Substitutions in a minibinder against a Bacteroidota RNA-binding S4 domain protein

The target, an RNA-binding S4 domain protein or one domain of it: MSLRIDKYVWFVRLAKTRTLSTELVQKNRIKLNNNPVKPSKEVKIGDTISIIKNNATFSYKIKDLLDRRVGAKLVSDYLIDITDPLELEKFKTYQEAQSVYREYGTGRPSRKDRDNFDSFFEWLEDDDED

The starting binder, 69 residues long: QISFEEAKRLADELIREFNALPKVSKADKLRFKVLVEQFEQYVEKGDHEDSEIALSFMRGFVETVKEQQ

This is the structural model for those sequences.
Amino acid sequence: MSLRIDKYVWFVRLAKTRTLSTELVQKNRIKLNNNPVKPSKEVKIGDTISIIKNNATFSYKIKDLLDRRVGAKLVSDYLIDITDPLELEKFKTYQEAQSVYREYGTGRPSRKDRDNFDSFFEWLEDDDED
Amino acid sequence: QISFEEAKRLADELIREFNALPKVSKADKLRFKVLVEQFEQYVEKGDHEDSEIALSFMRGFVETVKEQQ
Repeated sequence: MSLRIDKYVWFVRLAKTRTLSTELVQKNRIKLNNNPVKPSKEVKIGDTISIIKNNATFSYKIKDLLDRRVGAKLVSDYLIDITDPLELEKFKTYQEAQSVYREYGTGRPSRKDRDNFDSFFEWLEDDDED
Repeated sequence: QISFEEAKRLADELIREFNALPKVSKADKLRFKVLVEQFEQYVEKGDHEDSEIALSFMRGFVETVKEQQ
């Protein structure tokens, strides 16, 4: 079975739409085995998918292939999180800052908070971070 | 689609299961904590789909760590 990386990413719900999946690969936000690839690049069991999110790189190993988009509760049957611990520290610091901000209650939703991005992954769409 | 109450109960079960594991590295503890925080954020946002995906990753990670024991 041949399966493109952009379809795989969409099937396992790492992206909400096939179009977003393709864009993320094209923009080098998603890489295969640490290399930038075209969205048409085929994946296989044992490959590593890397996703860049807020200066942190999350890494997932492909456990199995599939031929359709699966339900949310089945995602872990196909992927395993193998992210480097140092990258997890970067991501945790970012999430703690976001949590404190929300608790303070400034409250106004922005259009970026409502984008059609895959909400499981927070993208580096804001460049005002120093 | 499960309710947020049911999702929280399942997440609590996974947390208890993870905390009962005898030898867990600092890296694995951090990774699990990040997964739990992601789940909690999606529940707070009212996002059922992403909370279920986060729960799935929590479950898969606990299983992986158990296999390494």

The binder begins with its second and third helices against the target. Helix 2 follows the target's loop at Ile82 and Thr83 onto a helix bearing Leu88 and Phe91. Helix 3 meets the target's Arg13, a helical stretch from Ala72 to Ser76, and strand residues Tyr60 and Leu79. All structures and changes in binding described here are computed, and none is measured. Each trial is compared with the baseline, the best design so far.

Q: Would the binder bind better or worse after changing Phe57 to Asp, Phe61 to Val and Thr64 to Gln?

A: Far worse, the prediction says, and the baseline stays. Of these helix 3 residues, Phe57 lies against the target's Tyr60, Val75 and Leu79, Thr64 grazes Ile80, and Phe61 has no consistent partner. The variant cannot be placed reliably. A charge in that hydrophobic patch is a plausible cause, though the three substitutions are not separated.

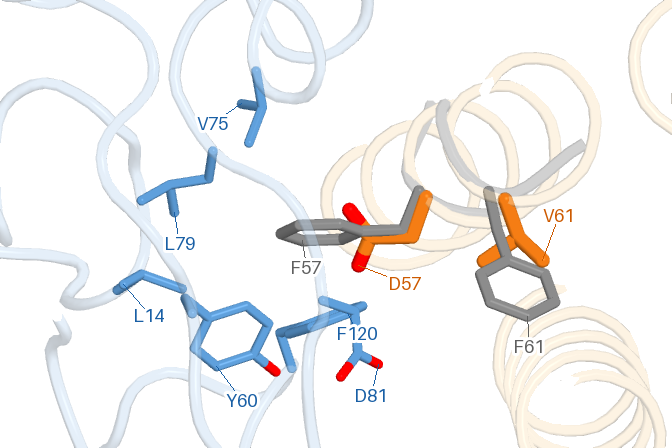
Phe57 to Asp and Phe61 to Val, overlaid on the earlier pose near target Tyr60, Val75 and Leu79, with old side chains gray, new ones orange and target residues blue. In every panel, a dashed line is a polar contact in that particular model; the text goes by what most predictions agree on, which may be fewer bonds.

Q: Imagine changing only Leu30 to Arg. How would affinity compare?

A: Predicted affinity is higher, and this becomes the baseline. On helix 2, leucine rests on the target's Leu88 and Glu89, whereas arginine only brushes Asp127. The binder shifts, bringing its Phe18 and Asn19 against target Trp123 while its Arg31 loses a salt bridge to Asp81. The gain may owe more to this rearrangement than to arginine's own contact.

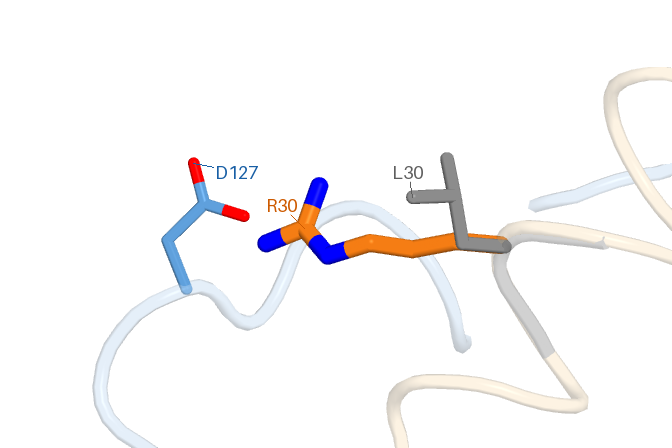
Leu30 to Arg near target Asp127, with the old binder overlaid on the new pose.

Q: Does Glu52 to Leu compromise recognition of the target?

A: Yes, predicted recognition suffers, so Glu52 stays. This helix 3 glutamate sits against target Ala72, which leucine scarcely reaches. The binder also moves, and losing some contacts with target Trp123 may contribute.

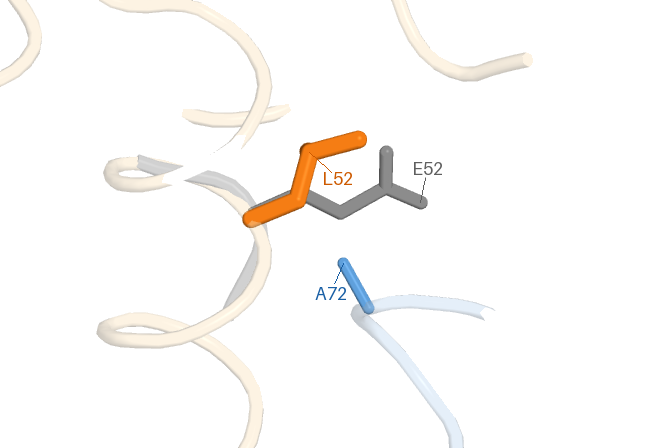
Glu52 to Leu beside target Ala72, shown in the new pose.

Q: Is binding better or worse after Arg30 to Leu, Leu35 to Gln and Gln41 to Glu?

A: Neither, it is expected to be similar, and the baseline holds. Along helix 2, Leu30 meets the target's Leu88, Glu89 and Lys92, Gln35 replaces packing against Asp81 with a hydrogen bond, and Glu41 gives up faint contacts with Phe91 and Lys92. Gains and losses may cancel.

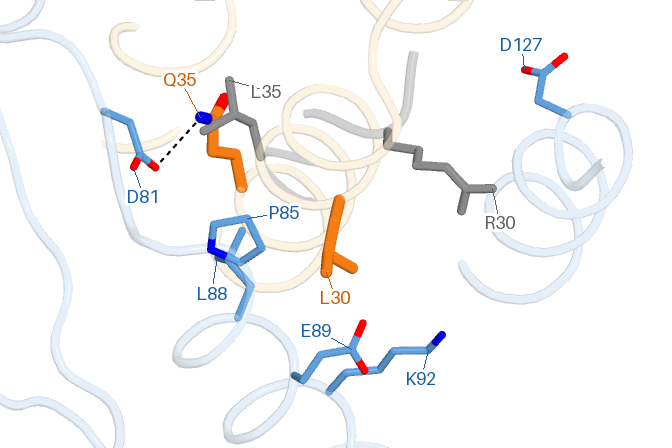
Arg30 to Leu and Leu35 to Gln, with target Asp81, Leu88, Glu89 and Lys92.

Q: Suppose the only difference is Arg31 to Tyr. What happens to affinity?

A: It is computed to fall, so Arg31 stays. From helix 2, arginine touches target Ile82 and hydrogen bonds to the Thr83 backbone. Tyrosine adds hydrogen bonds along that stretch and reaches Pro85, so the local contacts do not explain the decline. The cost may lie in binder Phe18 and Asn19 letting go of target Trp123.

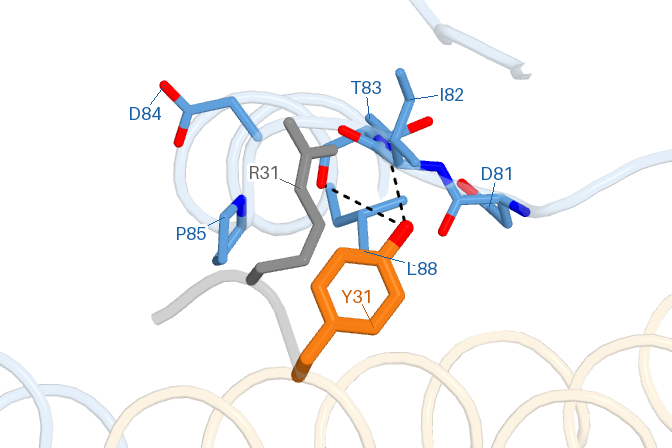
Arg31 to Tyr beside the target stretch from Asp81 to Pro85.

Q: Does Glu49 to Lys impair recognition?

A: Yes, severely in the prediction, and it is not kept. Glu49, on helix 3, forms salt bridges with the target's Arg13, Lys16 and Arg69. With lysine, no dependable pose emerges, probably because this positive cluster repels another positive charge.

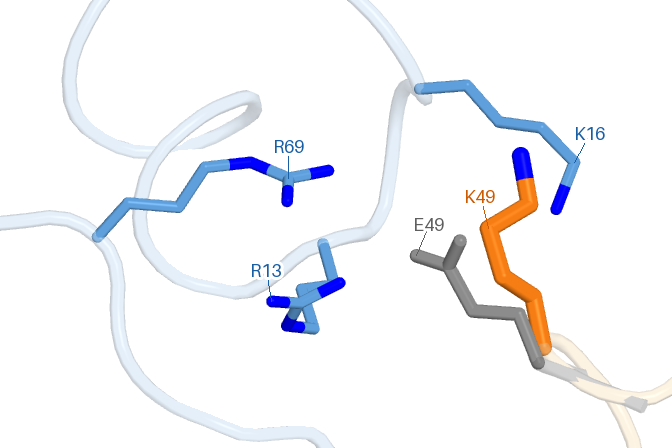
Glu49 to Lys, overlaid on the earlier pose near target Arg13, Lys16 and Arg69.

Q: Would the binder do better or worse with Phe61 to Arg?

A: Better, as modelled, and the baseline takes it up. Phenylalanine has no regular partner here on helix 3, while arginine hydrogen bonds to the backbone of target Asp81. The pose shifts, giving up contacts with target Trp123 and pairing binder Arg30 with target Glu89. A long hydrogen bond donor seems to suit this position.

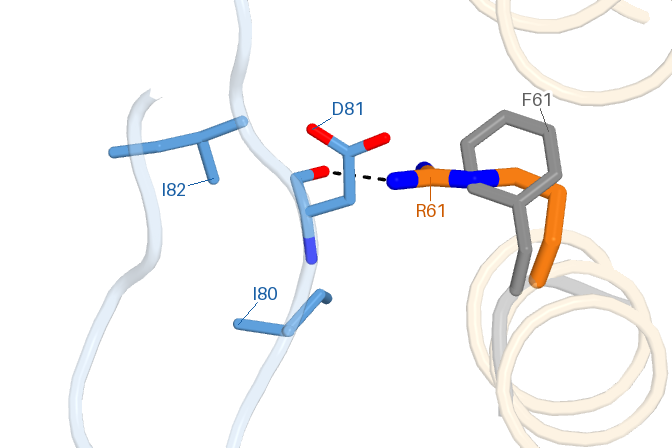
Phe61 to Arg near target Ile80, Asp81 and Ile82, shown in the new pose.

Q: Picture the baseline with just Val34 to Phe. How does its affinity compare?

A: It is predicted to be far higher, making this the new baseline. Valine, on helix 2, reaches only target Leu88. Phenylalanine contacts Phe58, Leu88, Phe91, Lys92 and Phe120, suggesting that its ring fills a largely hydrophobic pocket too roomy for valine.

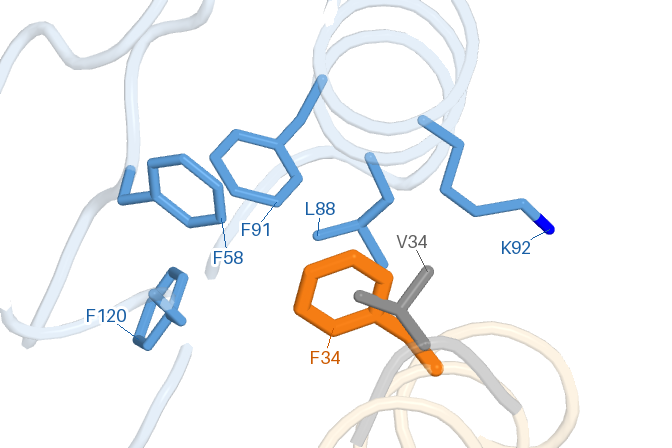
Val34 to Phe among target Phe58, Leu88, Phe91, Lys92 and Phe120.

Q: Do Arg31 to Ile, Tyr42 to Ile and Ile53 to Met together compromise recognition?

A: Yes, modelled recognition drops sharply, and none is kept. In the baseline, Arg31 hydrogen bonds to the target backbone at Ile82 and Thr83, Tyr42 does so at Phe120, and Ile53 leans on Arg13 and Ala72. The variant has no trustworthy placement. Isoleucine side chains cannot make those bonds, which may matter, but no single substitution can be blamed.

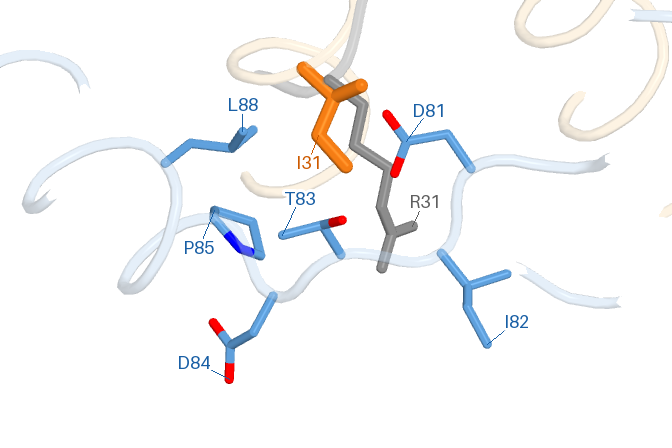
Arg31 to Ile near target Asp81, Ile82 and Thr83.

Q: Is binding stronger or weaker after Glu49 to Asp, Ile53 to Val and Val65 to Leu?

A: Far weaker, by prediction, so the baseline stands. On helix 3, Asp49 loses glutamate's salt bridges to target Arg13 and Lys16. Val53 trades contact with Arg13 for Val75 and Phe121, and position 65 has no stable partner either way. Aspartate may be too short despite its charge, though this trial does not isolate it.

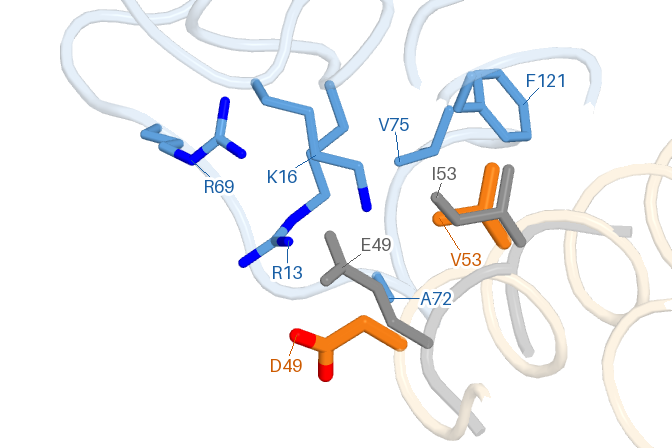
Ile53 to Val and Glu49 to Asp, with target Arg13, Lys16, Ala72 and Val75.

Q: Now imagine Arg30 to Leu alone. How would affinity compare?

A: Computed affinity is roughly unchanged, and Arg30 remains. Both side chains rest on target Pro85. Arginine's earlier advantage therefore seems to depend on the pose and the surrounding sequence.

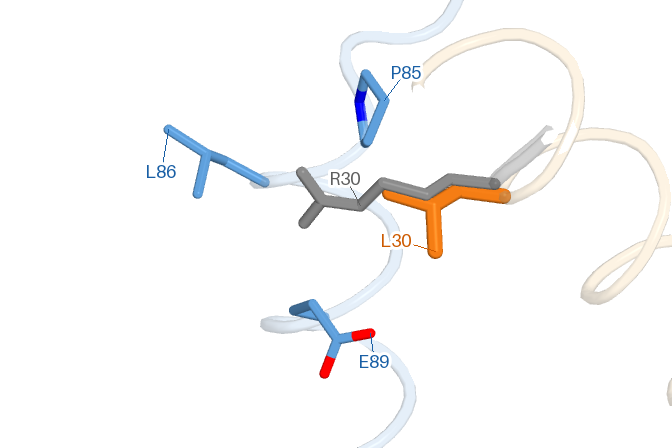
Arg30 to Leu near target Pro85, Leu86 and Glu89.

Q: Do Leu35 to Gln, Arg59 to Ser and Thr64 to Leu harm recognition?

A: No, predicted recognition improves, and all three enter the baseline. Their own contacts explain little: Gln35 gains a light touch on target Asp81, Ser59 loses arginine's bond to the Lys73 backbone, and Leu64 has less contact with Ile80 than threonine does. The binder resettles, however, with its Lys29, Lys33 and Glu37 meeting target Asp127, Leu124 and Phe117 respectively, which may account for the gain.

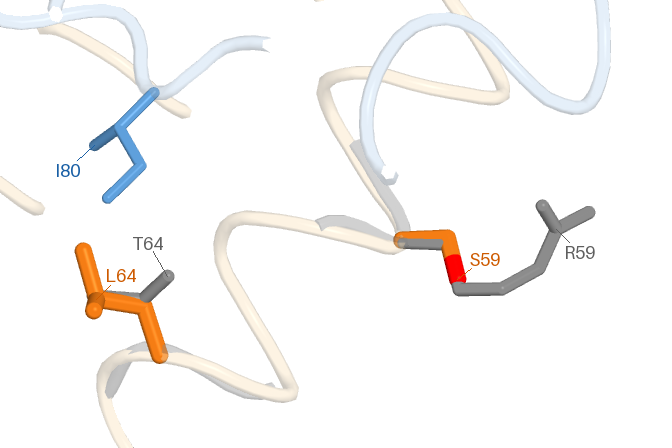
Arg59 to Ser and Thr64 to Leu with target Ile80, shown in the new pose.

Q: Would binding be better or worse after Gly60 to Leu?

A: Far worse, as computed, so glycine stays. On helix 3 it just skims target Ser76, while leucine presses on Ser76 and Ile80. The binder moves, losing the Glu49 salt bridge to target Lys16 and the Ser56 bond to target Lys73. Added bulk probably keeps the helix from seating closely.

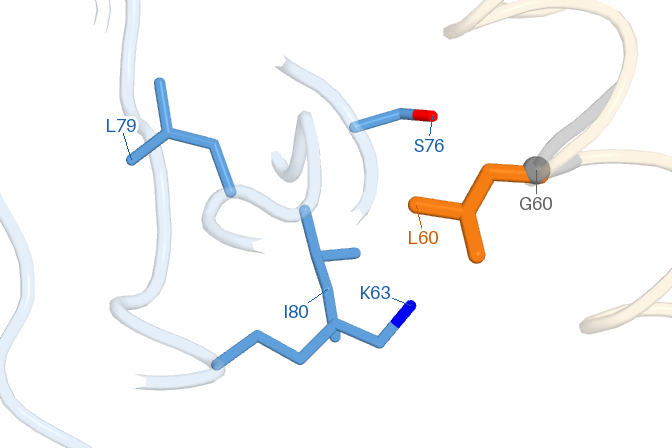
Gly60 to Leu near target Ser76, Leu79 and Ile80, shown in the new pose.

Q: Take a version differing only by Val36 to Trp. Where does its affinity lie?

A: Comparable affinity is predicted, and Val36 is retained. From helix 2, valine touches target Phe120 and Phe121, and tryptophan only Phe121. The larger side chain appears to find nothing extra to hold.

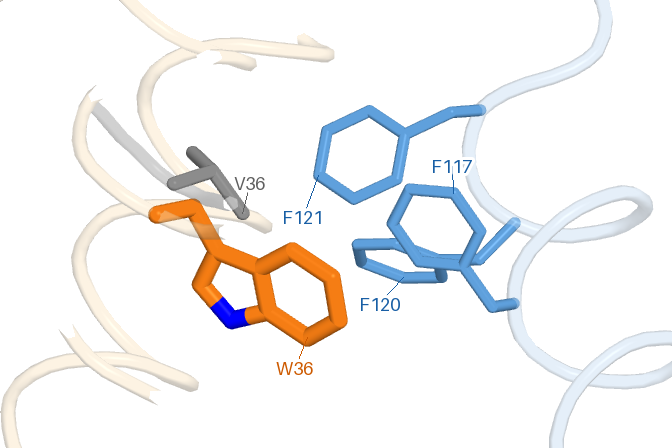
Val36 to Trp beside target Phe117, Phe120 and Phe121.

Q: Does Gln41 to Glu compromise recognition?

A: No, it is expected to be about the same, and the baseline is unchanged. Glutamine hydrogen bonds to target Gln95, while glutamate finds no lasting partner, so that bond seems dispensable.

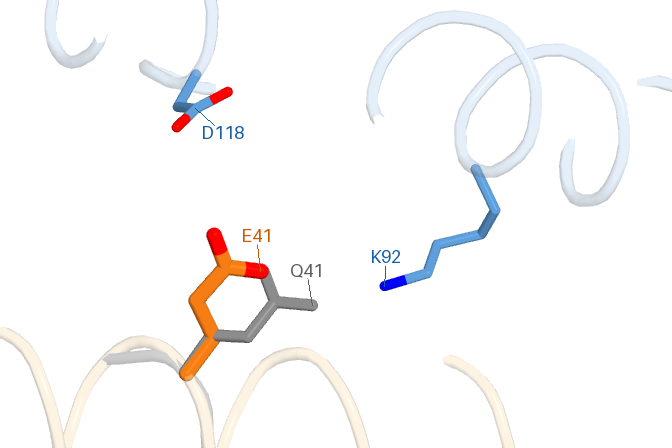
Gln41 to Glu with target Lys92 and Asp118, shown in the new pose.

Q: Consider Ser56 to Gln on its own. How would affinity compare?

A: Predicted affinity is far lower, and serine stays. On helix 3, Ser56 hydrogen bonds to the target backbone at Lys73, Val75 and Ser76, and to the Ser76 side chain. Glutamine merely lies against Lys73. Although polar, it is probably too long for this close network.

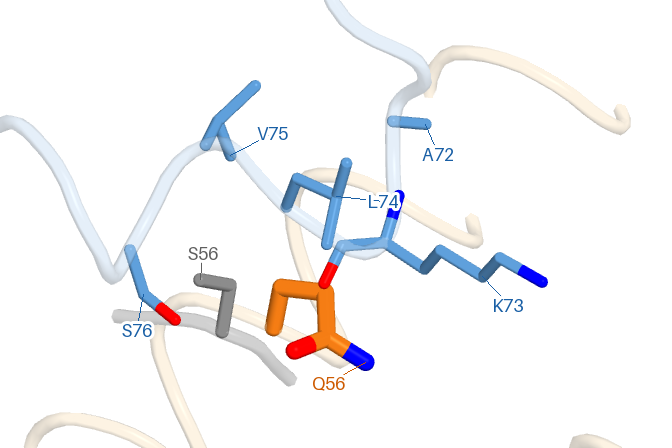
Ser56 to Gln beside the target stretch from Ala72 to Ser76.

The best design overall carries Leu30 to Arg, Val34 to Phe, Leu35 to Gln, Arg59 to Ser, Phe61 to Arg and Thr64 to Leu. It is predicted to bind far better than the start, with a confidently modelled interface.

Its sequence: QISFEEAKRLADELIREFNALPKVSKADKRRFKFQVEQFEQYVEKGDHEDSEIALSFMSGRVELVKEQQ

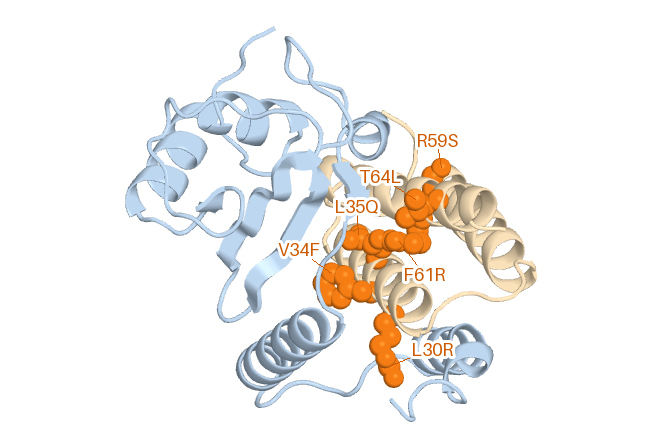
The final complex, with the target pale blue, the binder pale orange and side chains that differ from the start as orange spheres.

What, then, does this target want? On binder helix 2, the predictions favor an aromatic ring at 34, facing target Phe58, Leu88 and Phe91, and arginine at 31 along the loop backbone. Positions 36 and 41 tolerate the alternatives tried, as does 30 in the later baseline. Gln35, Ser59 and Leu64 are supported only as a group.

On helix 3, the predictions favor glutamate at 49 for the target's positive cluster, glutamate over leucine at 52, a small hydrogen bonding serine at 56, glycine at 60, and arginine at 61 to reach the target's Asp81 backbone. A hydrophobic ring at 57 probably matters too, though it is never tested alone. Above all, they argue against reversing the charge at 49 or adding bulk at 56 and 60, where the helix runs close to the target.